Nanobody variants against a bacterial phage-related protein

An arginine on a helix of the target, a bacterial phage-related protein, was the landmark of this site. The starting binder, a 125-residue nanobody, surrounded it with side chains from each of its binding loops, CDR1, CDR2 and CDR3.

Target sequence: MKWSITFYNVNVQQEIRSWPVGIHADFLRLVQLLEEFGMDLRMPHSRAMGKGLFELRCKGSEGIGRAFYCTVKGQNIVILHSFIKKTQETPAKELRTAQKRLKEVKNG

Starting binder: QVQLQESGGGLVQAGGSLRLSCTTSGFTFSNYFYSWFRQAPGEEREFVGEISGKGGITRYADSVKGRFTISRDNAKNTFYLQMNSLKTEDTAVYYCARPRPGSVYFYLPEGYDPWGQGTQVTVSS

Folding the sequences together gives this model.
Amino acid sequence: MKWSITFYNVNVQQEIRSWPVGIHADFLRLVQLLEEFGMDLRMPHSRAMGKGLFELRCKGSEGIGRAFYCTVKGQNIVILHSFIKKTQETPAKELRTAQKRLKEVKNG
Amino acid sequence: QVQLQESGGGLVQAGGSLRLSCTTSGFTFSNYFYSWFRQAPGEEREFVGEISGKGGITRYADSVKGRFTISRDNAKNTFYLQMNSLKTEDTAVYYCARPRPGSVYFYLPEGYDPWGQGTQVTVSS
Repeated sequence: MKWSITFYNVNVQQEIRSWPVGIHADFLRLVQLLEEFGMDLRMPHSRAMGKGLFELRCKGSEGIGRAFYCTVKGQNIVILHSFIKKTQETPAKELRTAQKRLKEVKNG
Repeated sequence: QVQLQESGGGLVQAGGSLRLSCTTSGFTFSNYFYSWFRQAPGEEREFVGEISGKGGITRYADSVKGRFTISRDNAKNTFYLQMNSLKTEDTAVYYCARPRPGSVYFYLPEGYDPWGQGTQVTVSS
């Protein structure tokens, strides 16, 4: 059974499309795994962030990308927010954006 | 309504060059990536290359790297496919397309909407 995956909005889609080529290719690979495994996808590919938020962990020779996602009813996944990681720690603003969008998607 | 229109196809000898154009209407041009696909008889549409709306990012299929170049003219709402060193294997109907909003299926035909009507490129030996 496959999970259906969509982006939260066009801006998230365009940002990930703009990622450096190796990180972008890894995103495509990980999306295929996410379609197959959904909630069962685990480290090193995905990390649970708590309260229904998950982090897809993309990497390439150019660096590291992160895509936050959540699950919604009917085996649907929404990719809420993305960024290129510049430090070891996730910047608080990226997490806050993802958490805000998580609430919007879950409450709607 | 979003519309895409290809032009510039034709017959060319192997080793030659041809430039295709795709004119867009009905939406803000600078917000989207735009892509070229091609379809040979009996084959599925295959990704050729893409260009970003704002960042100057271009990507190409391995089969055309170094021979094809994508560019855009935002003032004319047009993007181009410059094809050099053409091979008979490049014979196909060429389509321009916009990514379907929200789709995660990059480089696969189902990830794109709308499409142009296509323009034929024929490369003779």

All structures and outcomes here came from computational prediction, and no binding was measured. Numbering is sequential along each chain and follows no antibody scheme.

That arginine, R17, formed a salt bridge with binder E50, hydrogen-bonded to binder Y112, and lay against binder F33, P99 and F106. CDR3 also reached a target strand carrying I5 and F7, and a helical face running from H24 to E35. Each design below mutated the incumbent, the best binder up to that point.

1. Predicted binding after Y105T was weaker. In CDR3, the tyrosine had rested against target E35 and hydrogen-bonded to it. The mutant could not be placed reliably, but threonine was plausibly too short to offer its hydroxyl at the same distance.

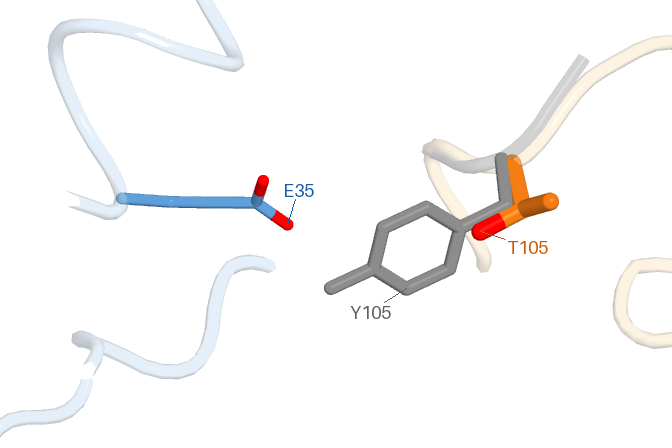
Y105T beside target E35, with the old side chain in gray, the new one in orange and the target's residues in blue. Each close-up shows one of several predicted models, with close polar atoms joined by dashes; the text counts only contacts that most of the models share.

2. The complex with the binder bearing V104P was likely looser than with the incumbent. This CDR3 valine had sat among the hydrophobic target residues I5, F7 and V31. No dependable structure emerged, though proline may have fitted that patch poorly or bent the loop.

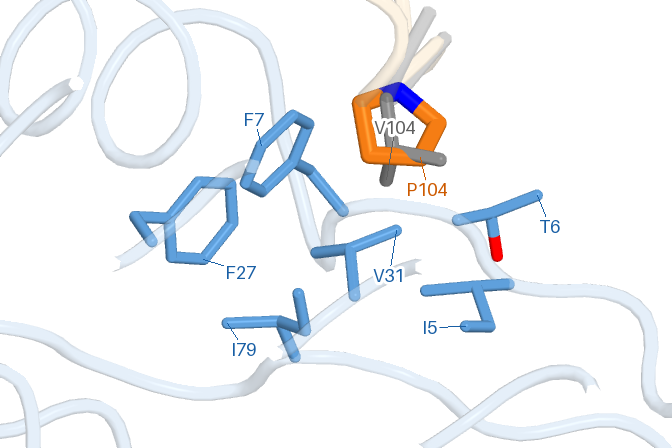
V104P near target I5, F7 and V31.

3. The F33I design was expected to bind the target more weakly than the incumbent. The CDR1 ring had lain against target R17. Aromatic faces suit arginine's flat, charged end, so losing one was a possible cause, although the new geometry was uncertain.

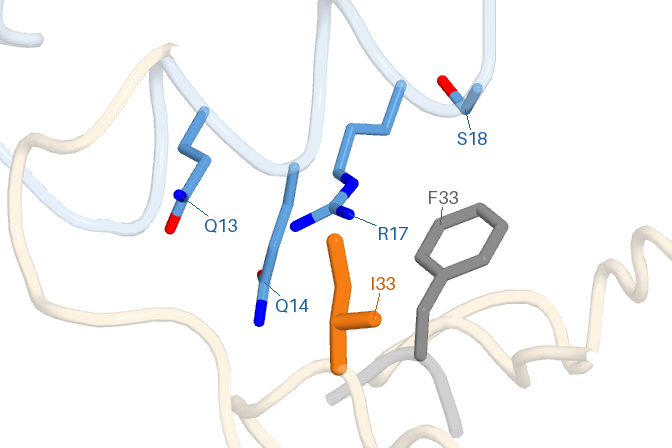
F33I near target Q14, R17 and S18.

4. For V104M, computed binding was weaker than the incumbent's. Methionine kept the hydrophobic character that suited target I5, F7 and V31, but its position was unresolved. Together with the proline result, this suggested that the patch preferred valine's compact, branched shape.

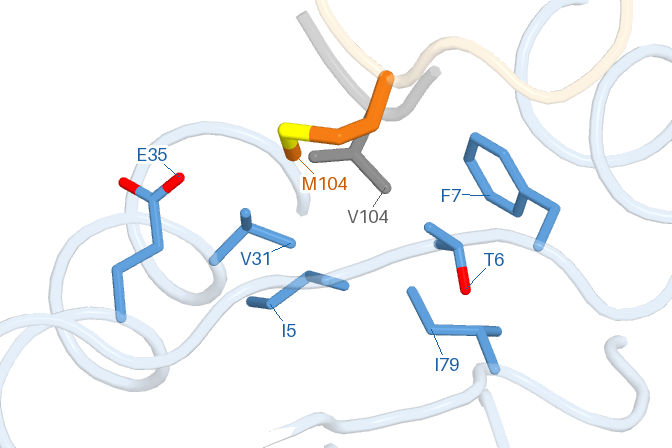
V104M near target I5, F7, V31 and I79.

5. With R59Y and S103M, predicted affinity sank below the incumbent's. Binder R59, in CDR2, had hydrogen-bonded to the backbone of target R17 and W19, while binder S103, in CDR3, had made a backbone hydrogen bond to target Q13. Without a trustworthy structure or separate mutants, the cost could not be assigned.

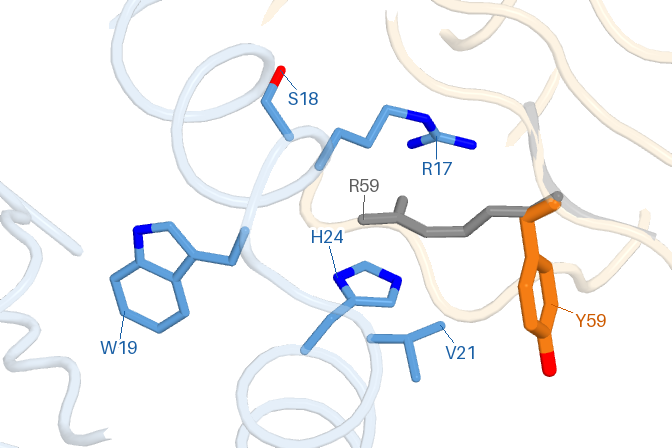
R59Y laid onto the earlier design's pose, near target R17, W19 and H24.

6. Modelled binding after V104W and Y105S was weaker. Bulky tryptophan replaced the valine facing target I5, F7 and V31, and short serine replaced the tyrosine reaching target E35. Crowding and lost reach were both plausible, but the arrangement remained unsettled.

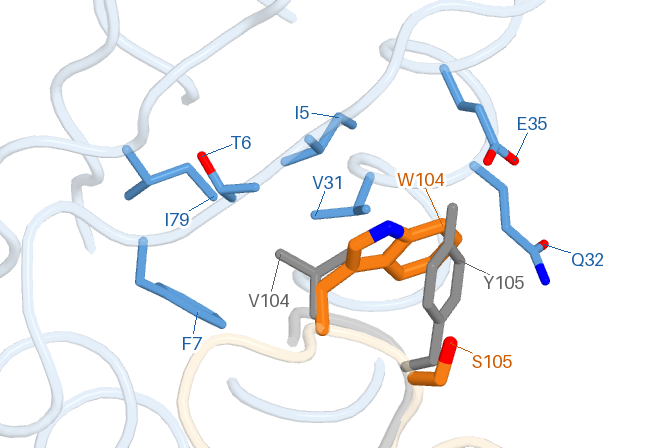
V104W and Y105S near target I5, F7, V31 and E35.

7. The complex bearing N31D and F106Y was predicted to be looser. Binder N31, in CDR1, had made a backbone hydrogen bond to target Q14. Binder F106, in CDR3, had filled a pocket lined by target F7, I16, R17, H24, F27 and L28. Burying a hydroxyl there could have been costly, but the placement was unreliable and aspartate might also have contributed.

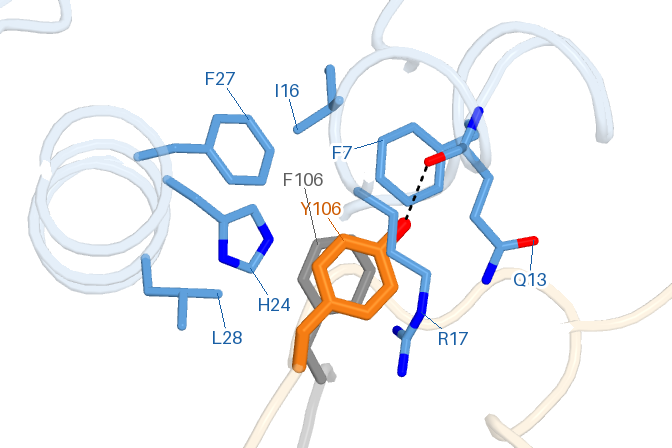
F106Y among target F7, I16, R17, H24, F27 and L28.

8. The design with R100P and F106W was expected to bind more weakly. Proline restricted the CDR3 backbone where it had hydrogen-bonded to target Q13, and tryptophan needed more room between target F7 and F27. Either could have hurt, and no clear binding geometry emerged.

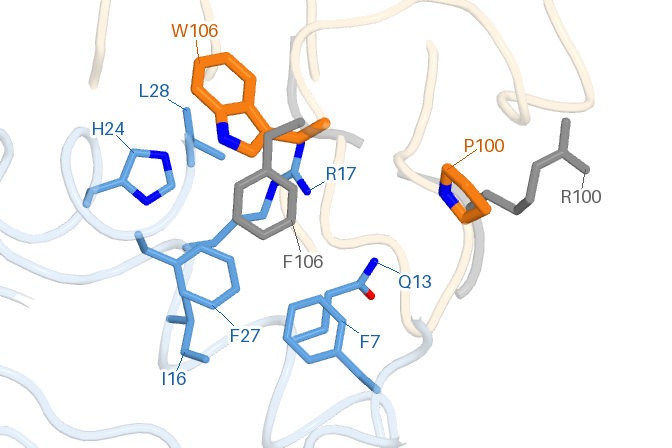
F106W and R100P laid onto the earlier design's pose, near target F7, Q13 and F27.

9. For G102K, predicted binding was far stronger than the incumbent's. Glycine in CDR3 had offered only a backbone-to-backbone hydrogen bond with target F7. Lysine kept it, packed against target F7 and N9, and added a backbone hydrogen bond to target Q13. Its long side chain probably covered unused surface, and replacing glycine may have steadied the loop. This design became the incumbent.

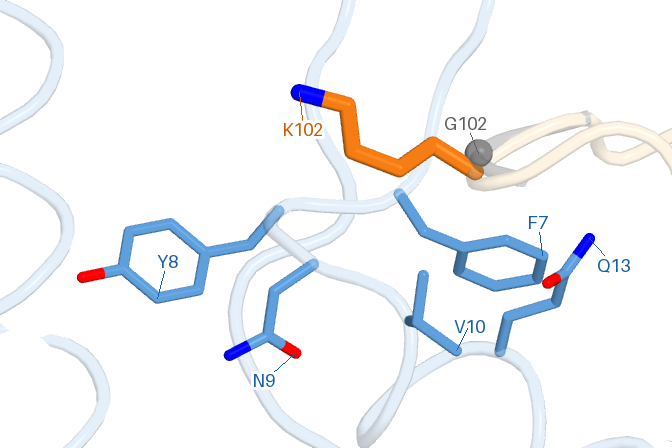
G102K near target F7, N9 and Q13.

10. With P99G and Y112D, computed affinity fell far below the new incumbent's. Both CDR3 residues had held target R17, proline by packing and tyrosine by a hydrogen bond. The mutant had no reliable placement, but a floppier loop and a shorter side chain plausibly opened the enclosure around that arginine, despite aspartate's complementary charge.

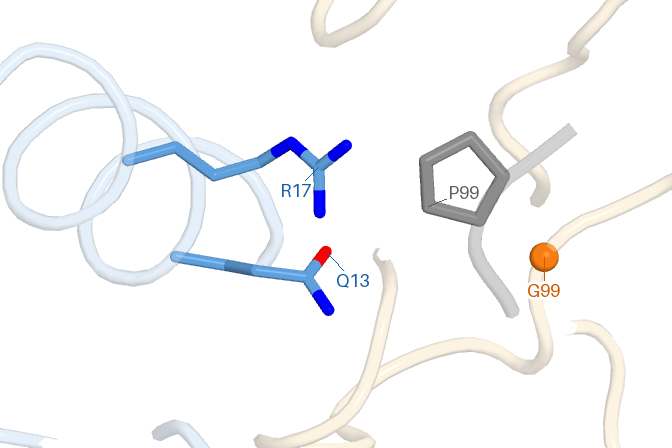
P99G near target Q13 and R17.

11. Predicted binding after S103T and F106L was far weaker. Threonine added a branch beside the backbone that bonded to target Q13, and leucine removed the ring lying among target F7, H24 and F27. An underfilled pocket was a reasonable guess, although the structure was uncertain and neither mutation was tried alone.

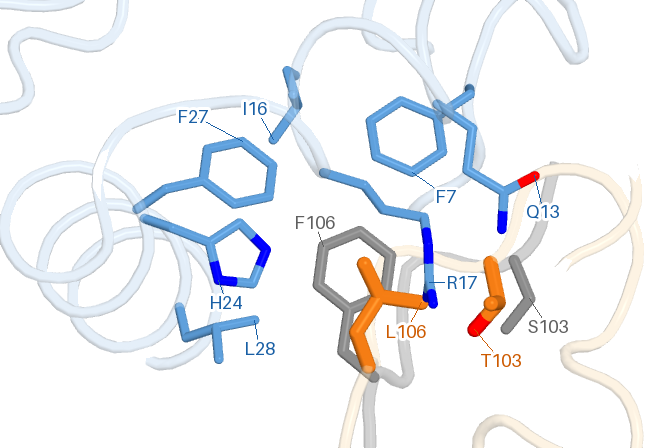
F106L and S103T near target F7, Q13, H24 and F27.

12. The complex bearing N31R was modelled as about as tight as the incumbent's. Arginine exchanged the backbone hydrogen bond to target Q14 for packing on target V10 and a hydrogen bond to target N11. Binder F33 also gained contacts with target Q14 and S18. These additions brought no clear benefit, so the incumbent stayed.

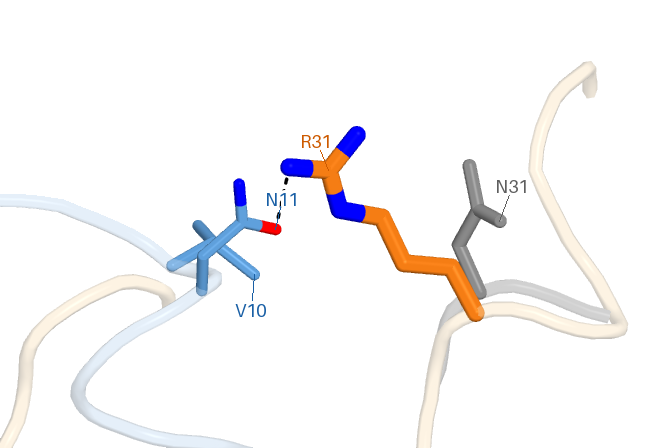
N31R near target V10 and N11.

13. The design with Y32F and Y107F was expected to bind more weakly. In CDR1, residue 32 left target V10 and only grazed target Q14. In CDR3, residue 107 still lay against target H24 and L28 but lost its hydrogen bond to the histidine. At least one of the hydroxyls therefore seemed useful.

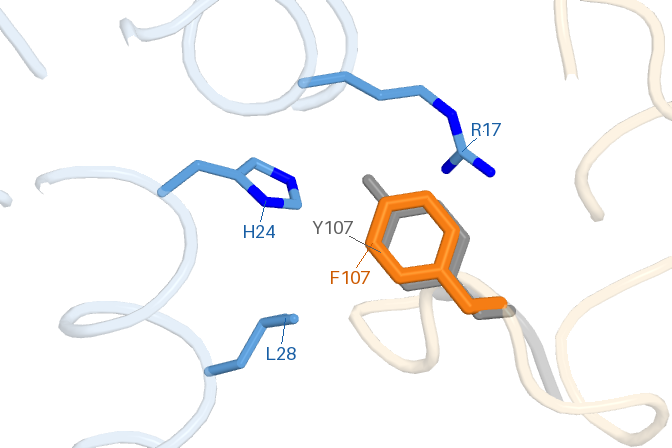
Y107F near target H24 and L28.

14. For K102G with Y105R, computed binding was weaker than the incumbent's. Glycine gave up the packing on target F7 and N9 and the bond to target Q13, reversing design 9. Arginine formed a salt bridge with target E35, which apparently could not compensate.

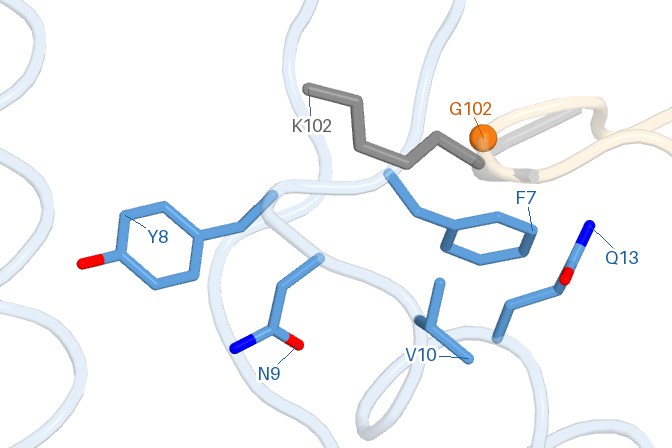
K102G near target F7, N9 and Q13.

15. With K102L and Y105G, predicted affinity dropped below the incumbent's. Leucine preserved lysine's contacts and also touched target V10, whereas glycine let go of target E35. Packing by binder R59, V104 and F106 thinned as well. The contacts pointed toward the missing tyrosine, without isolating it.

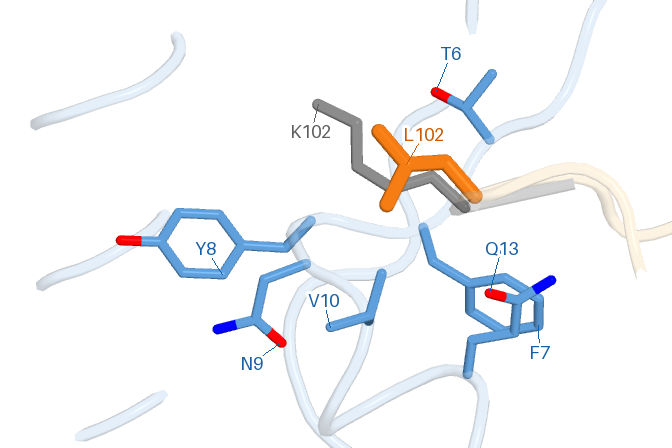
K102L near target F7, N9, V10 and Q13.

16. Modelled binding after R59K was about the same. Lysine still hydrogen-bonded to the backbone of target R17 but no longer engaged target W19 or H24. A long, positively charged donor seemed sufficient here, and the incumbent kept its arginine.

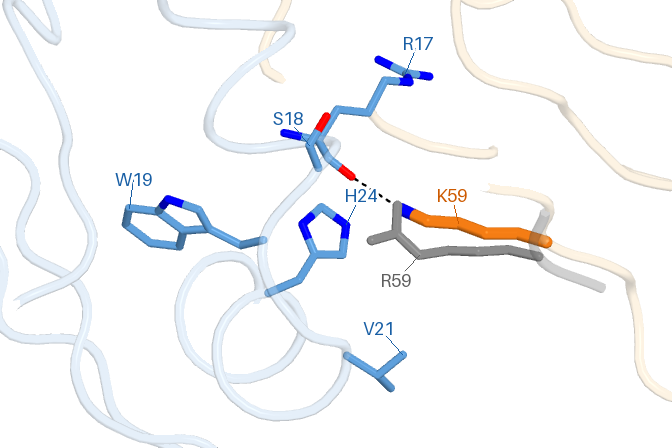
R59K near target R17, W19 and H24.

17. The complex bearing F106R was predicted to be looser. The new arginine hydrogen-bonded to target H24 and the backbone of target R17, but abandoned target F7, F27 and L28 and brought its positive charge close to that of R17. Binder Y107 also lost hold of target H24. Polar bonds appeared a poor substitute for filling this largely hydrophobic pocket.

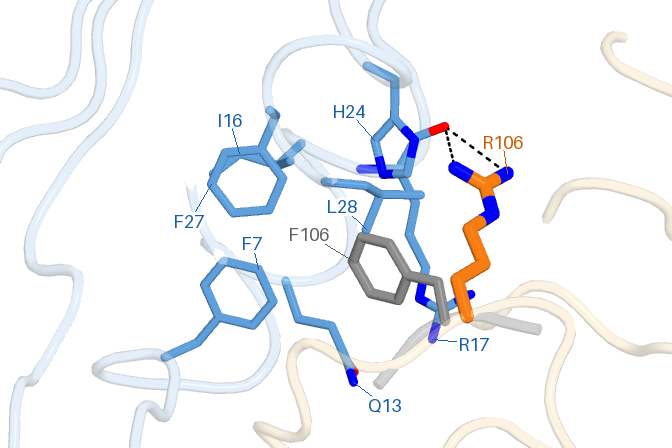
F106R among target F7, R17, H24, F27 and L28.

18. The design with N31R and Y34M was expected to bind more tightly, and it became the incumbent. As in design 12, binder R31 engaged target V10 and N11, while binder F33 gained a backbone hydrogen bond to target Q14 and packing on target S18. Residue 34 of CDR1 made no lasting target contact before or after. Since N31R alone had been neutral, methionine may have helped indirectly, perhaps together with arginine, but the contacts did not explain the gain.

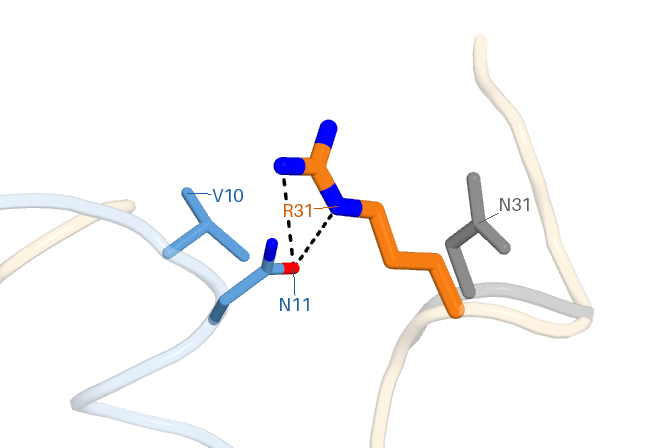
N31R beside target V10 and N11.

19. For S35G with S103Q, predicted binding was far weaker than the incumbent's. Glycine removed a glancing CDR1 contact with target R17, and glutamine kept the backbone bond to target Q13. Nearby, binder V104 lost packing on target T6 and V31, as did binder Y105 on target E35. CDR3 had apparently shifted, though either mutation could have been responsible.

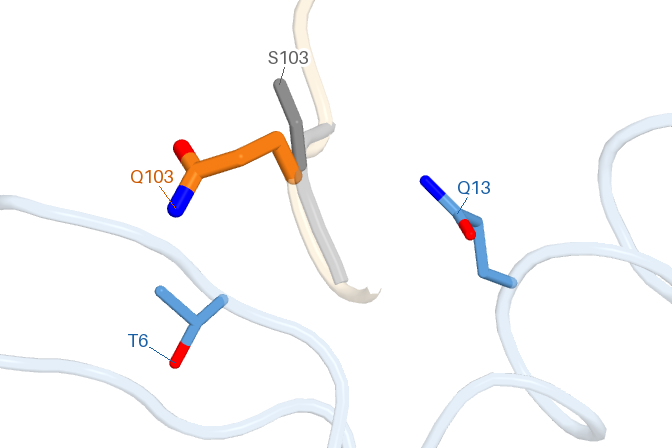
S103Q near target T6 and Q13.

The best overall was design 18, which carried N31R, Y34M and G102K. It was predicted to bind far better than the starting nanobody, and its interface was modelled with confidence.

Final binder: QVQLQESGGGLVQAGGSLRLSCTTSGFTFSRYFMSWFRQAPGEEREFVGEISGKGGITRYADSVKGRFTISRDNAKNTFYLQMNSLKTEDTAVYYCARPRPKSVYFYLPEGYDPWGQGTQVTVSS

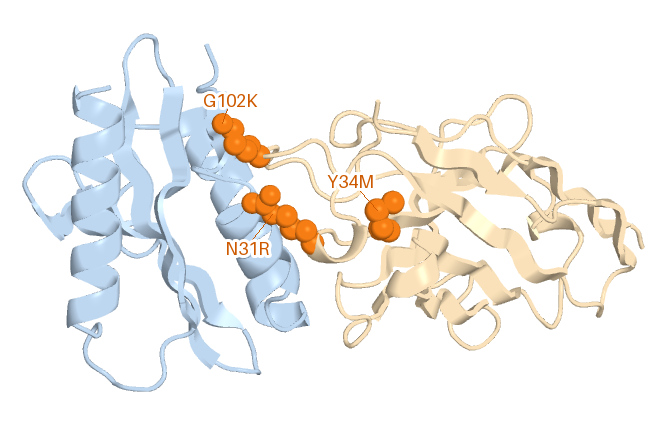
The final complex, with the target in pale blue, the binder in pale orange and the side chains changed by N31R, Y34M and G102K as orange spheres.

Against this target, the predictions favored a binder that enclosed target R17 with aromatic F33 and Y112, acidic E50 and rigid P99. In CDR3 they favored a long side chain at 102 lying along target F7 and N9, with lysine the best supported. They also favored compact valine at 104, phenylalanine in the pocket at 106, and tyrosines at 105 and 107 to reach target E35 and H24. Binder position 59 accepted arginine or lysine, and R31 was preferred only in company with M34.

The clearest things to avoid in the binder were glycine at 102, proline or methionine at 104, a short side chain at 105, positive charge at 106 and loss of the ring at 33. Other replacements at 106 and larger residues at 103 were also disfavored, although that evidence came only from paired mutations.